# Tuning an antibody against a HicA toxin

The target is a bacterial addiction module toxin of the HicA family.

Target sequence: MTQLPLLSGREIIKTLARAGYYEVRQRGSHIRLRHKTRRPVTVPNYPTVSRGLLSKILRETEITVAEFADLL

Starting antibody Fv, numbered sequentially along each chain: VH: QVQLVQSGAEVKKPGASVKVSCKASGYDFIDSRMHWVRQAPGQGLEWMGYIWVIDGDINYHQNFKDRVTMTRDTSISTAYMELSRLRSDDTAVYYCARAYYIPGRGLQFHPWGQGTTVTVSS VL: DIVMSQSPSSLSASVGDRVTITCKSSQSVFNINFNVNRLAWYQQKPGKSPKLLIYWASSRASGVPDRFSGSGSGTDFTLTISSLQPEDFATYYCQQYLNSYTFGQGTKLEIK

Predicted starting complex, target first:
Amino acid sequence: MTQLPLLSGREIIKTLARAGYYEVRQRGSHIRLRHKTRRPVTVPNYPTVSRGLLSKILRETEITVAEFADLL
Amino acid sequence: QVQLVQSGAEVKKPGASVKVSCKASGYDFIDSRMHWVRQAPGQGLEWMGYIWVIDGDINYHQNFKDRVTMTRDTSISTAYMELSRLRSDDTAVYYCARAYYIPGRGLQFHPWGQGTTVTVSS
Amino acid sequence: DIVMSQSPSSLSASVGDRVTITCKSSQSVFNINFNVNRLAWYQQKPGKSPKLLIYWASSRASGVPDRFSGSGSGTDFTLTISSLQPEDFATYYCQQYLNSYTFGQGTKLEIK
């Protein structure tokens, strides 16, 4: 059974930056990221982001779990 | 075309340092990790570490952690590996290799640089 | 570190032969969280840098001929060359990339 890691919002943003996302603004704890060709996404800068929320972020960005693992 | 071109061969004395450069062309330099691997004469491949080009994060093999420094300069698409306190058993060919993810195809370790021979002798 | 042991250390074969090289790891290289084996195979010719052949234990890298295949999982892995060509005489390395990056000692494939 493949299980997503528990990561902070900052770790997720850093990993998405390795995939070509970049920060465009922050409102409160929420950071908006854009990509040249992929859908934008918002990541909450929490100390721990739930696996469910990370899964939603990966779905919105169209990054597979295997792809994400290679970017960590 | 995608390629990595490394700096030329070096001859060093024990106790010295060496800094090997690896210049990337033909791809977006920030989209990858740069790995460093060495090969002593007649021996197999030994992984030394990597650097994430975009953020500068490193991961060093324990055997090199206190002697190696990996850096990059994104303005000239160049990665560097510096090994200090050289010993004769550091004589080897040093390679850089790009690792990047191709969606649907997985992690690719391509290309490799041509190698840089470092000879450490008294 | 995960120790990678290759067998055999050297091998003599003729053009057209089917050859098999094995690689054992001291620990599983299967990443249960991402459901992949983090195992690669490389080819290296004298004086040249290594060339990636196989990643994720069984996936062929771009431009690698169909005669190269990888199999196995966990701790036991195999590289097979189904019909040996003159350009295939080289040294072959397995590599694990689960948590560090260690290579097997190599298998030298020589012309008989």

All structures and binding outcomes here are computed predictions, not measurements.

## Round 1: heavy I58T + light N99S

Neither heavy Ile58 in CDR-H2 nor light Asn99 in CDR-L3 touches the target consistently. Is this variant an improvement over the starting design, our reference?

Prediction: No, it is on par.

The new threonine and serine make no lasting contact either, which probably explains the tie. The reference stands.

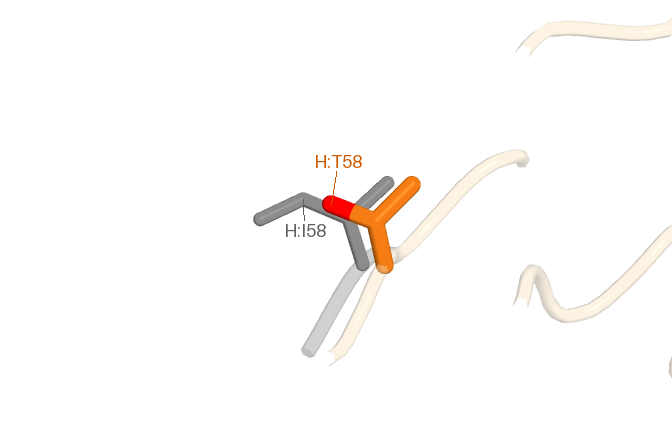
Heavy I58T has no target residue near enough to draw; close-ups show old side chains gray, new ones orange and target residues blue. These views use one predicted model apiece and draw its polar contacts as dashes; the text follows the consensus of the predictions, so the two can differ.

## Round 2: heavy D31Q + light N33R

Heavy Asp31 in CDR-H1 has no regular partner, while light Asn33 in CDR-L1 grazes target Thr2, Gln3 and Val65. Does the antibody bind better with these mutations?

Prediction: Yes, far better.

Heavy Gln31 hydrogen-bonds to the backbone of target Gly20, and light Arg33 rests against target Val65. Glutamine's longer reach and ability to donate hydrogen bonds may help, though this round cannot separate the two mutations. Both enter the reference.

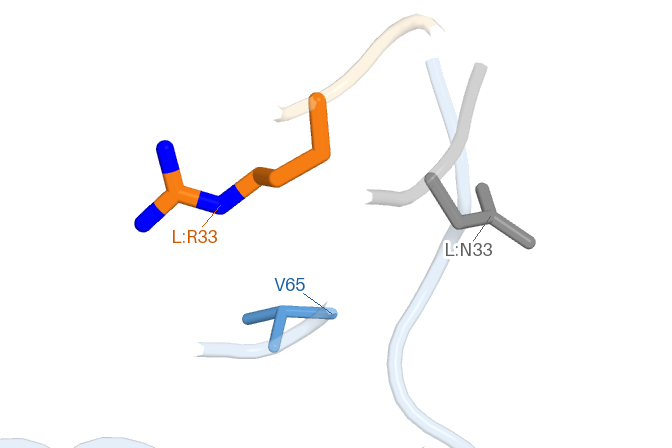
Light N33R beside target Val65, with the old binder overlaid on the new pose.

## Round 3: heavy D55S + heavy Y101W

Heavy Asp55 in CDR-H2 lies against target Lys14 and forms a salt bridge with Arg18. Heavy Tyr101 in CDR-H3 contacts target Ala19, Glu67 and Leu71, hydrogen-bonding to target Arg38 and Glu67. What would you expect these mutations to do to binding?

Prediction: Probably weaken it greatly.

Serine loses touch with the target. Tryptophan keeps the packing and reaches target Ile63, but loses both hydrogen bonds. Extra packing apparently cannot replace the missing polar interactions, and neither mutation is kept.

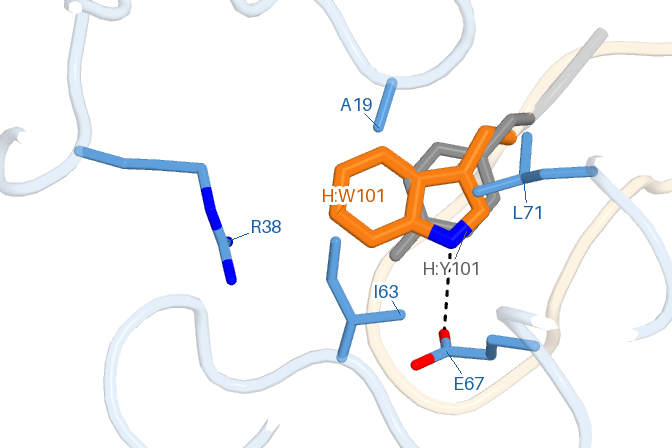
Heavy Y101W among target Ala19, Arg38, Ile63, Glu67 and Leu71.

## Round 4: heavy R105K + heavy F109T

In CDR-H3, heavy Arg105 brushes target Glu67, and heavy Phe109 has no persistent target contact. Is the variant a tighter or a looser binder?

Prediction: Tighter.

The backbone of heavy Lys105 hydrogen-bonds to target Glu67, while threonine stays out of contact. Light Arg33 gains bonds to the backbone of target Gln3 and Leu4, and heavy Arg33 loses one to that of target Asp70. The loops may be settling differently. Both mutations join the reference.

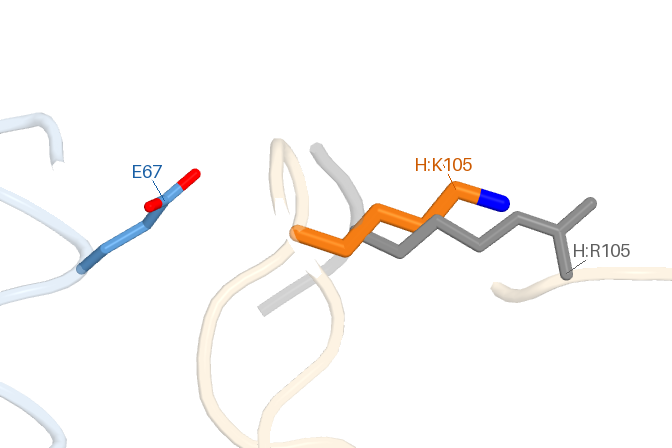
Heavy R105K beside target Glu67.

## Round 5: heavy I102V + light R33N

Heavy Ile102 in CDR-H3 skims target Glu67. Light Arg33 bonds to target Gln3 and Leu4 and leans on Pro5, but sits near positively charged target Arg51. Does the variant lose or gain affinity?

Prediction: Neither, to any clear degree.

Valine makes the same faint contact, and asparagine keeps only the bond to target Gln3. Less repulsion may offset the lost contacts. The tie also hints that heavy Gln31 mattered more in round 2. The reference is unchanged.

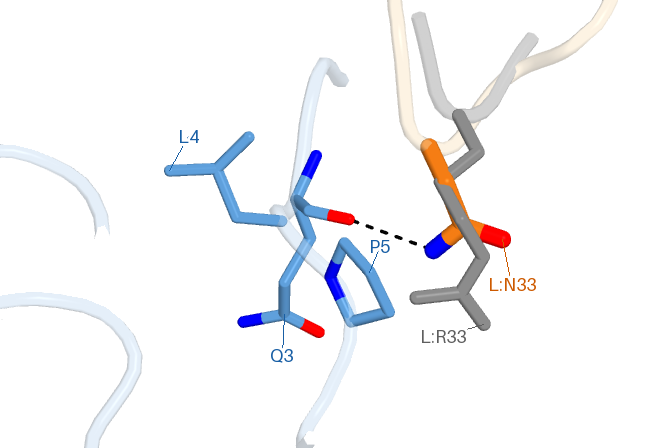
Light R33N near target Gln3, Leu4 and Pro5.

## Round 6: heavy D55W + light W56M

Heavy Asp55 engages target Lys14 and Arg18, while light Trp56 in CDR-L2 covers target Ala66 and Glu67. Does this pair improve on the reference?

Prediction: No, it is a large step backward.

Heavy Trp55 meets target Lys14 and Ala17 but cannot form a salt bridge, and heavy Asp57 loses its own to target Lys14. Methionine scarcely reaches target Ala66. Lost charge pairing and thinner packing could both contribute. The pair is dropped.

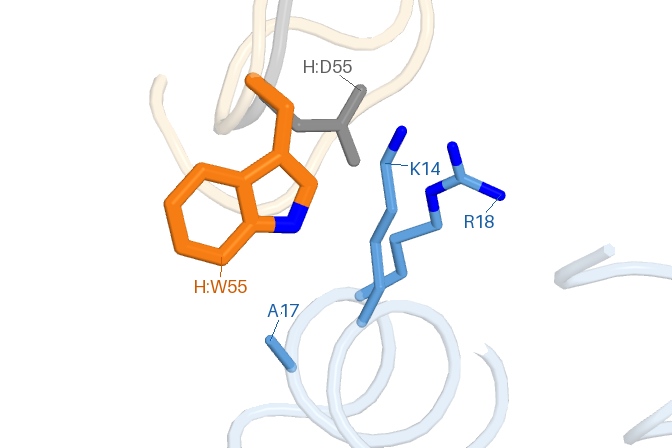
Heavy D55W facing target Lys14, Ala17 and Arg18.

## Round 7: heavy Q31W + light W56M

Heavy Gln31 bonds to the backbone of target Gly20, and light Trp56 lies over target Ala66 and Glu67. Does the antibody bind better with these replacements?

Prediction: No, worse.

Heavy Trp31 trades the hydrogen bond for packing against target Ala17 and Gly20, and methionine retains only target Ala66. Neither is kept. Since round 6 shares light W56M, its steeper predicted loss suggests that tryptophan costs more at heavy 55 than at heavy 31.

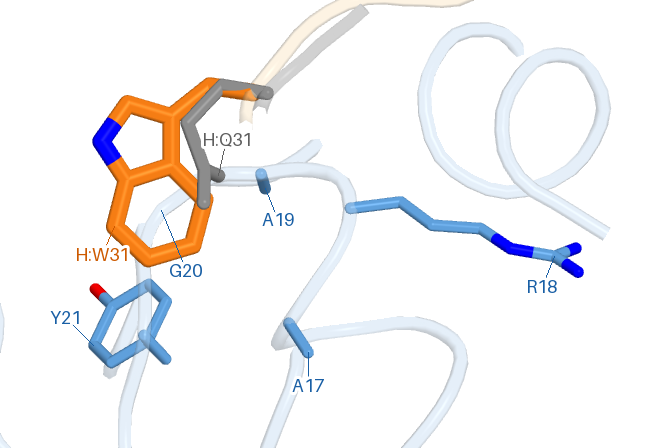
Heavy Q31W alongside target Ala17 through Tyr21.

## Round 8: heavy Y101K + light N35Q

Heavy Tyr101 combines ring packing with hydrogen bonds to target Arg38 and Glu67. Light Asn35 in CDR-L1 just reaches target Thr2. What, if anything, should happen to binding?

Prediction: It probably weakens sharply.

Lysine still packs, but loses both hydrogen bonds and brings a positive charge near target Arg38. Glutamine settles against target Thr2, while light Arg33 loses its bonds to the target backbone. Lysine seems the likelier cause, though it is not tested alone. The reference stays.

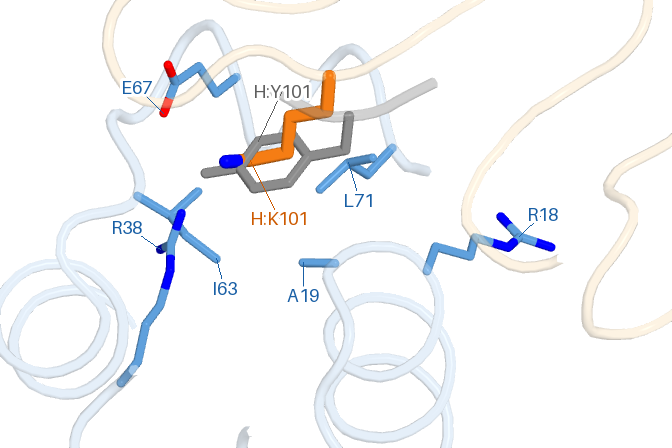
Heavy Y101K with target residues including Ala19, Arg38, Glu67 and Leu71.

## Round 9: heavy W52F + light R38L

Heavy Trp52 in CDR-H2 spans target Arg18 and Leu71. Light Arg38 in CDR-L1 forms a salt bridge with target Asp70. Relative to the reference, is binding tighter or looser?

Prediction: Much looser.

The smaller phenylalanine keeps only target Arg18, and uncharged leucine merely grazes target Asp70. Light Trp56 picks up contacts with that aspartate, apparently too little to repay the lost packing and salt bridge. Both mutations are discarded.

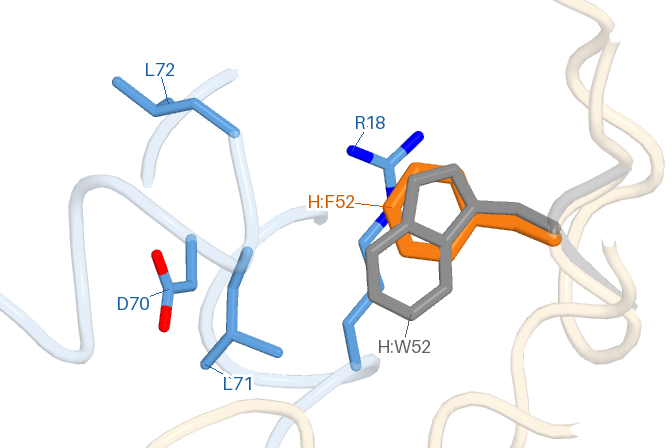
Heavy W52F near target Arg18, Asp70, Leu71 and Leu72.

## Round 10: heavy D55W + heavy L107S

Heavy Asp55 pairs with target Arg18. Heavy Leu107 in CDR-H3 nestles against target Asp70 and Leu71, its backbone hydrogen-bonding to the aspartate. Is affinity gained or lost?

Prediction: Lost, by a wide margin.

Tryptophan touches target Lys14, but the salt bridge is gone. Serine preserves the target Asp70 contacts but misses Leu71, and heavy Gln31 loses its hydrogen bond. Charge pairing and hydrophobic contact probably both suffer, and the reference holds.

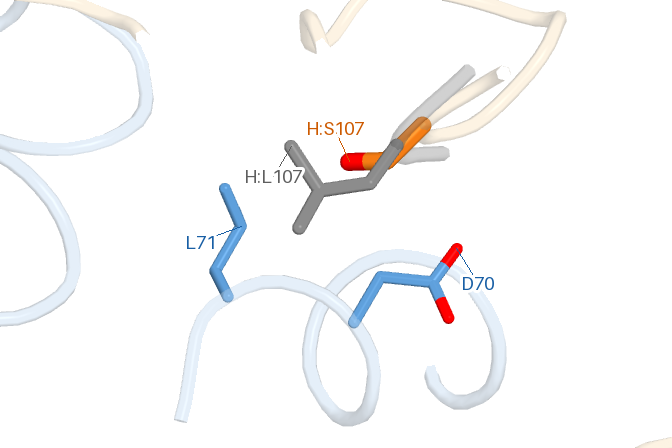
Heavy L107S beside target Asp70 and Leu71.

## Round 11: heavy G104N + heavy L107F

Heavy Gly104 in CDR-H3 bonds through its backbone to target Glu67, and heavy Leu107 fits against target Asp70 and Leu71. Are these larger residues an improvement?

Prediction: No, they are a major setback.

Both keep their backbone hydrogen bonds, but phenylalanine loses target Leu71, and heavy Lys105 loses its bond to target Glu67. The ring may fit poorly, or the loop may need glycine's flexibility. Neither carries forward.

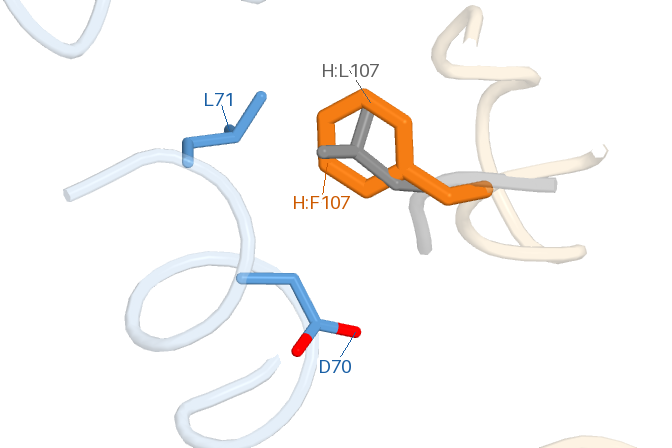
Heavy L107F beside target Asp70 and Leu71.

## Round 12: heavy D55K + light F34W

Heavy Asp55 faces target Lys14 and Arg18. Light Phe34 in CDR-L1 occupies a hydrophobic patch of target Pro5, Val65, Ala69 and Leu72. Does this variant bind better?

Prediction: No, far worse.

The modelled complex has no reliable arrangement, so the new contacts are unknown. Lysine might repel the basic target residues and tryptophan might crowd the patch, but both ideas are conjecture. The reference remains.

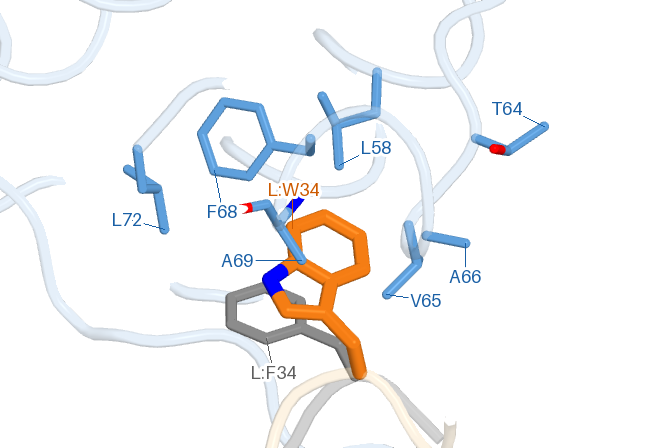
Light F34W overlaid on the earlier design's pose, near target residues including Val65, Phe68, Ala69 and Leu72.

## Round 13: heavy V53I + light Y101R

Neither heavy Val53 in CDR-H2 nor light Tyr101 in CDR-L3 maintains contact with the target. What would you expect these mutations to do to binding?

Prediction: Probably strengthen it.

The new residues make no lasting contact either. Heavy Arg33 regains its bond to the backbone of target Asp70, but that also happens in several losing variants, so the contacts leave this gain unexplained. Both mutations join the reference.

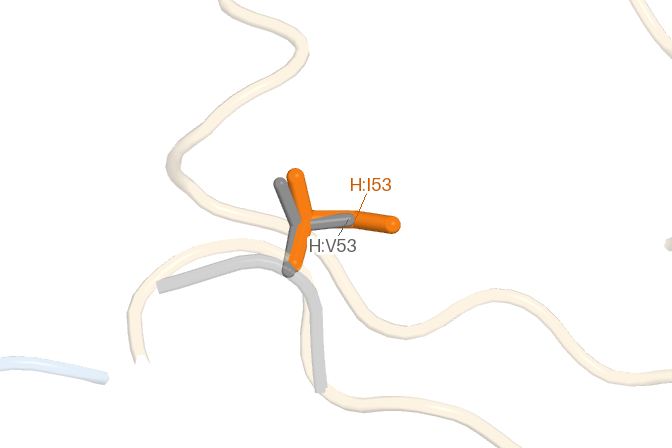
Heavy V53I, with no target residue near enough to draw.

## Round 14: heavy Q31D + heavy L107Y

Heavy Gln31 bonds to target Gly20, while heavy Leu107 engages target Asp70 and Leu71. Is the variant a tighter or a looser binder?

Prediction: Far looser.

Aspartate loses the hydrogen bond and only brushes target Lys36. Tyrosine gives up the backbone bond and nearly all the packing, perhaps because it is too bulky. A new salt bridge from heavy Asp28 to target Lys36 seems unable to compensate. The pair is set aside.

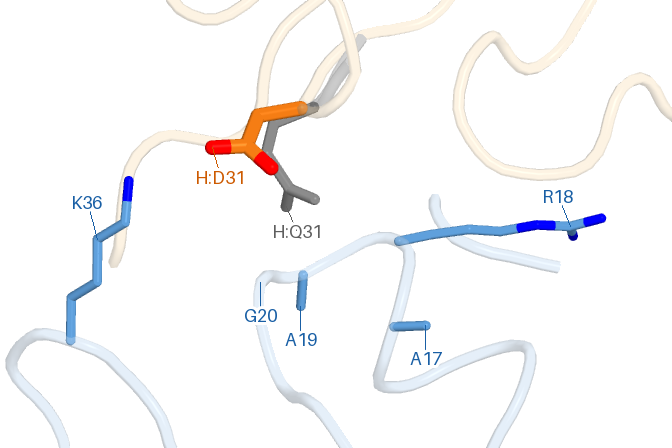
Heavy Q31D near target Ala17 through Gly20 and Lys36.

## Round 15: heavy W52Q + light W56F

Heavy Trp52 rests on target Arg18 and Leu71, and light Trp56 on target Ala66 and Glu67. Does replacing both lose or gain affinity?

Prediction: It loses a great deal.

Glutamine retains target Arg18 but misses Leu71, as phenylalanine does in round 9. Light Phe56 keeps target Ala66 and exchanges Glu67 for Asp70, while heavy Arg33 approaches like-charged target Arg18. Tryptophan's broad surface appears hard to replace, and the reference stands.

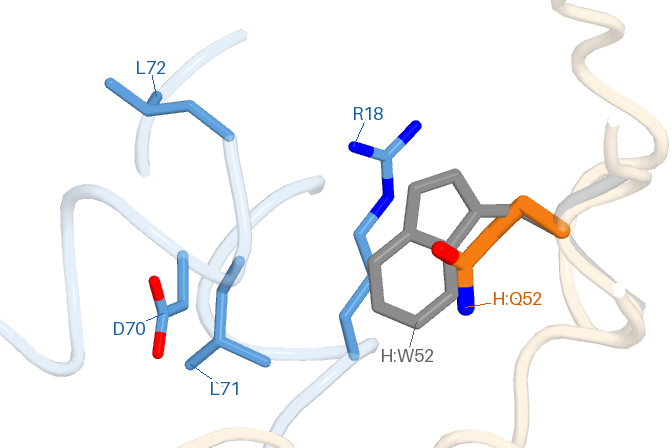
Heavy W52Q near target Arg18, Asp70, Leu71 and Leu72.

## Heavy D31Q + V53I + R105K + F109T with light N33R + Y101R

The best design combines rounds 2, 4 and 13. It has a confidently modelled interface and is predicted to bind far better than the start.

Final sequence: VH: QVQLVQSGAEVKKPGASVKVSCKASGYDFIQSRMHWVRQAPGQGLEWMGYIWIIDGDINYHQNFKDRVTMTRDTSISTAYMELSRLRSDDTAVYYCARAYYIPGKGLQTHPWGQGTTVTVSS VL: DIVMSQSPSSLSASVGDRVTITCKSSQSVFNIRFNVNRLAWYQQKPGKSPKLLIYWASSRASGVPDRFSGSGSGTDFTLTISSLQPEDFATYYCQQYLNSRTFGQGTKLEIK

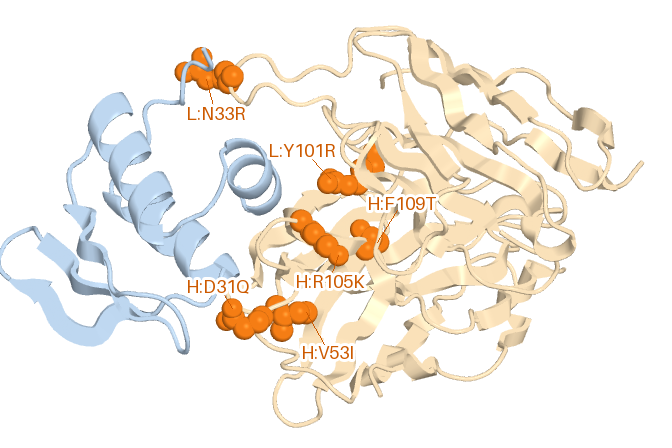
The final complex, with the target pale blue, the binder pale orange and side chains that differ from the start as orange spheres.

What does this target want from a binder? The predictions favor complementary charges: acidic heavy Asp55 and Asp57 opposite target Lys14 and Arg18, and basic light Arg38 opposite target Asp70.

They also favor well-fitted hydrophobic side chains. Heavy Trp52 and Leu107 meet target Leu71, a contact that every replacement tried at either position loses. Light Phe34 fills the patch around target Val65, and light Trp56 covers target Ala66.

For hydrogen bonding, they favor a neutral amide at heavy 31, tyrosine at heavy 101, and a CDR-H3 backbone that reaches target Glu67 and Asp70. Positions without direct contact are worth exploring too.

Because the mutations come in pairs, individual preferences remain inferences. Still, the predictions argue against removing the acid at heavy 55, putting a positive charge at heavy 101, shrinking either interface tryptophan, or exchanging heavy Leu107 for a small polar or aromatic residue.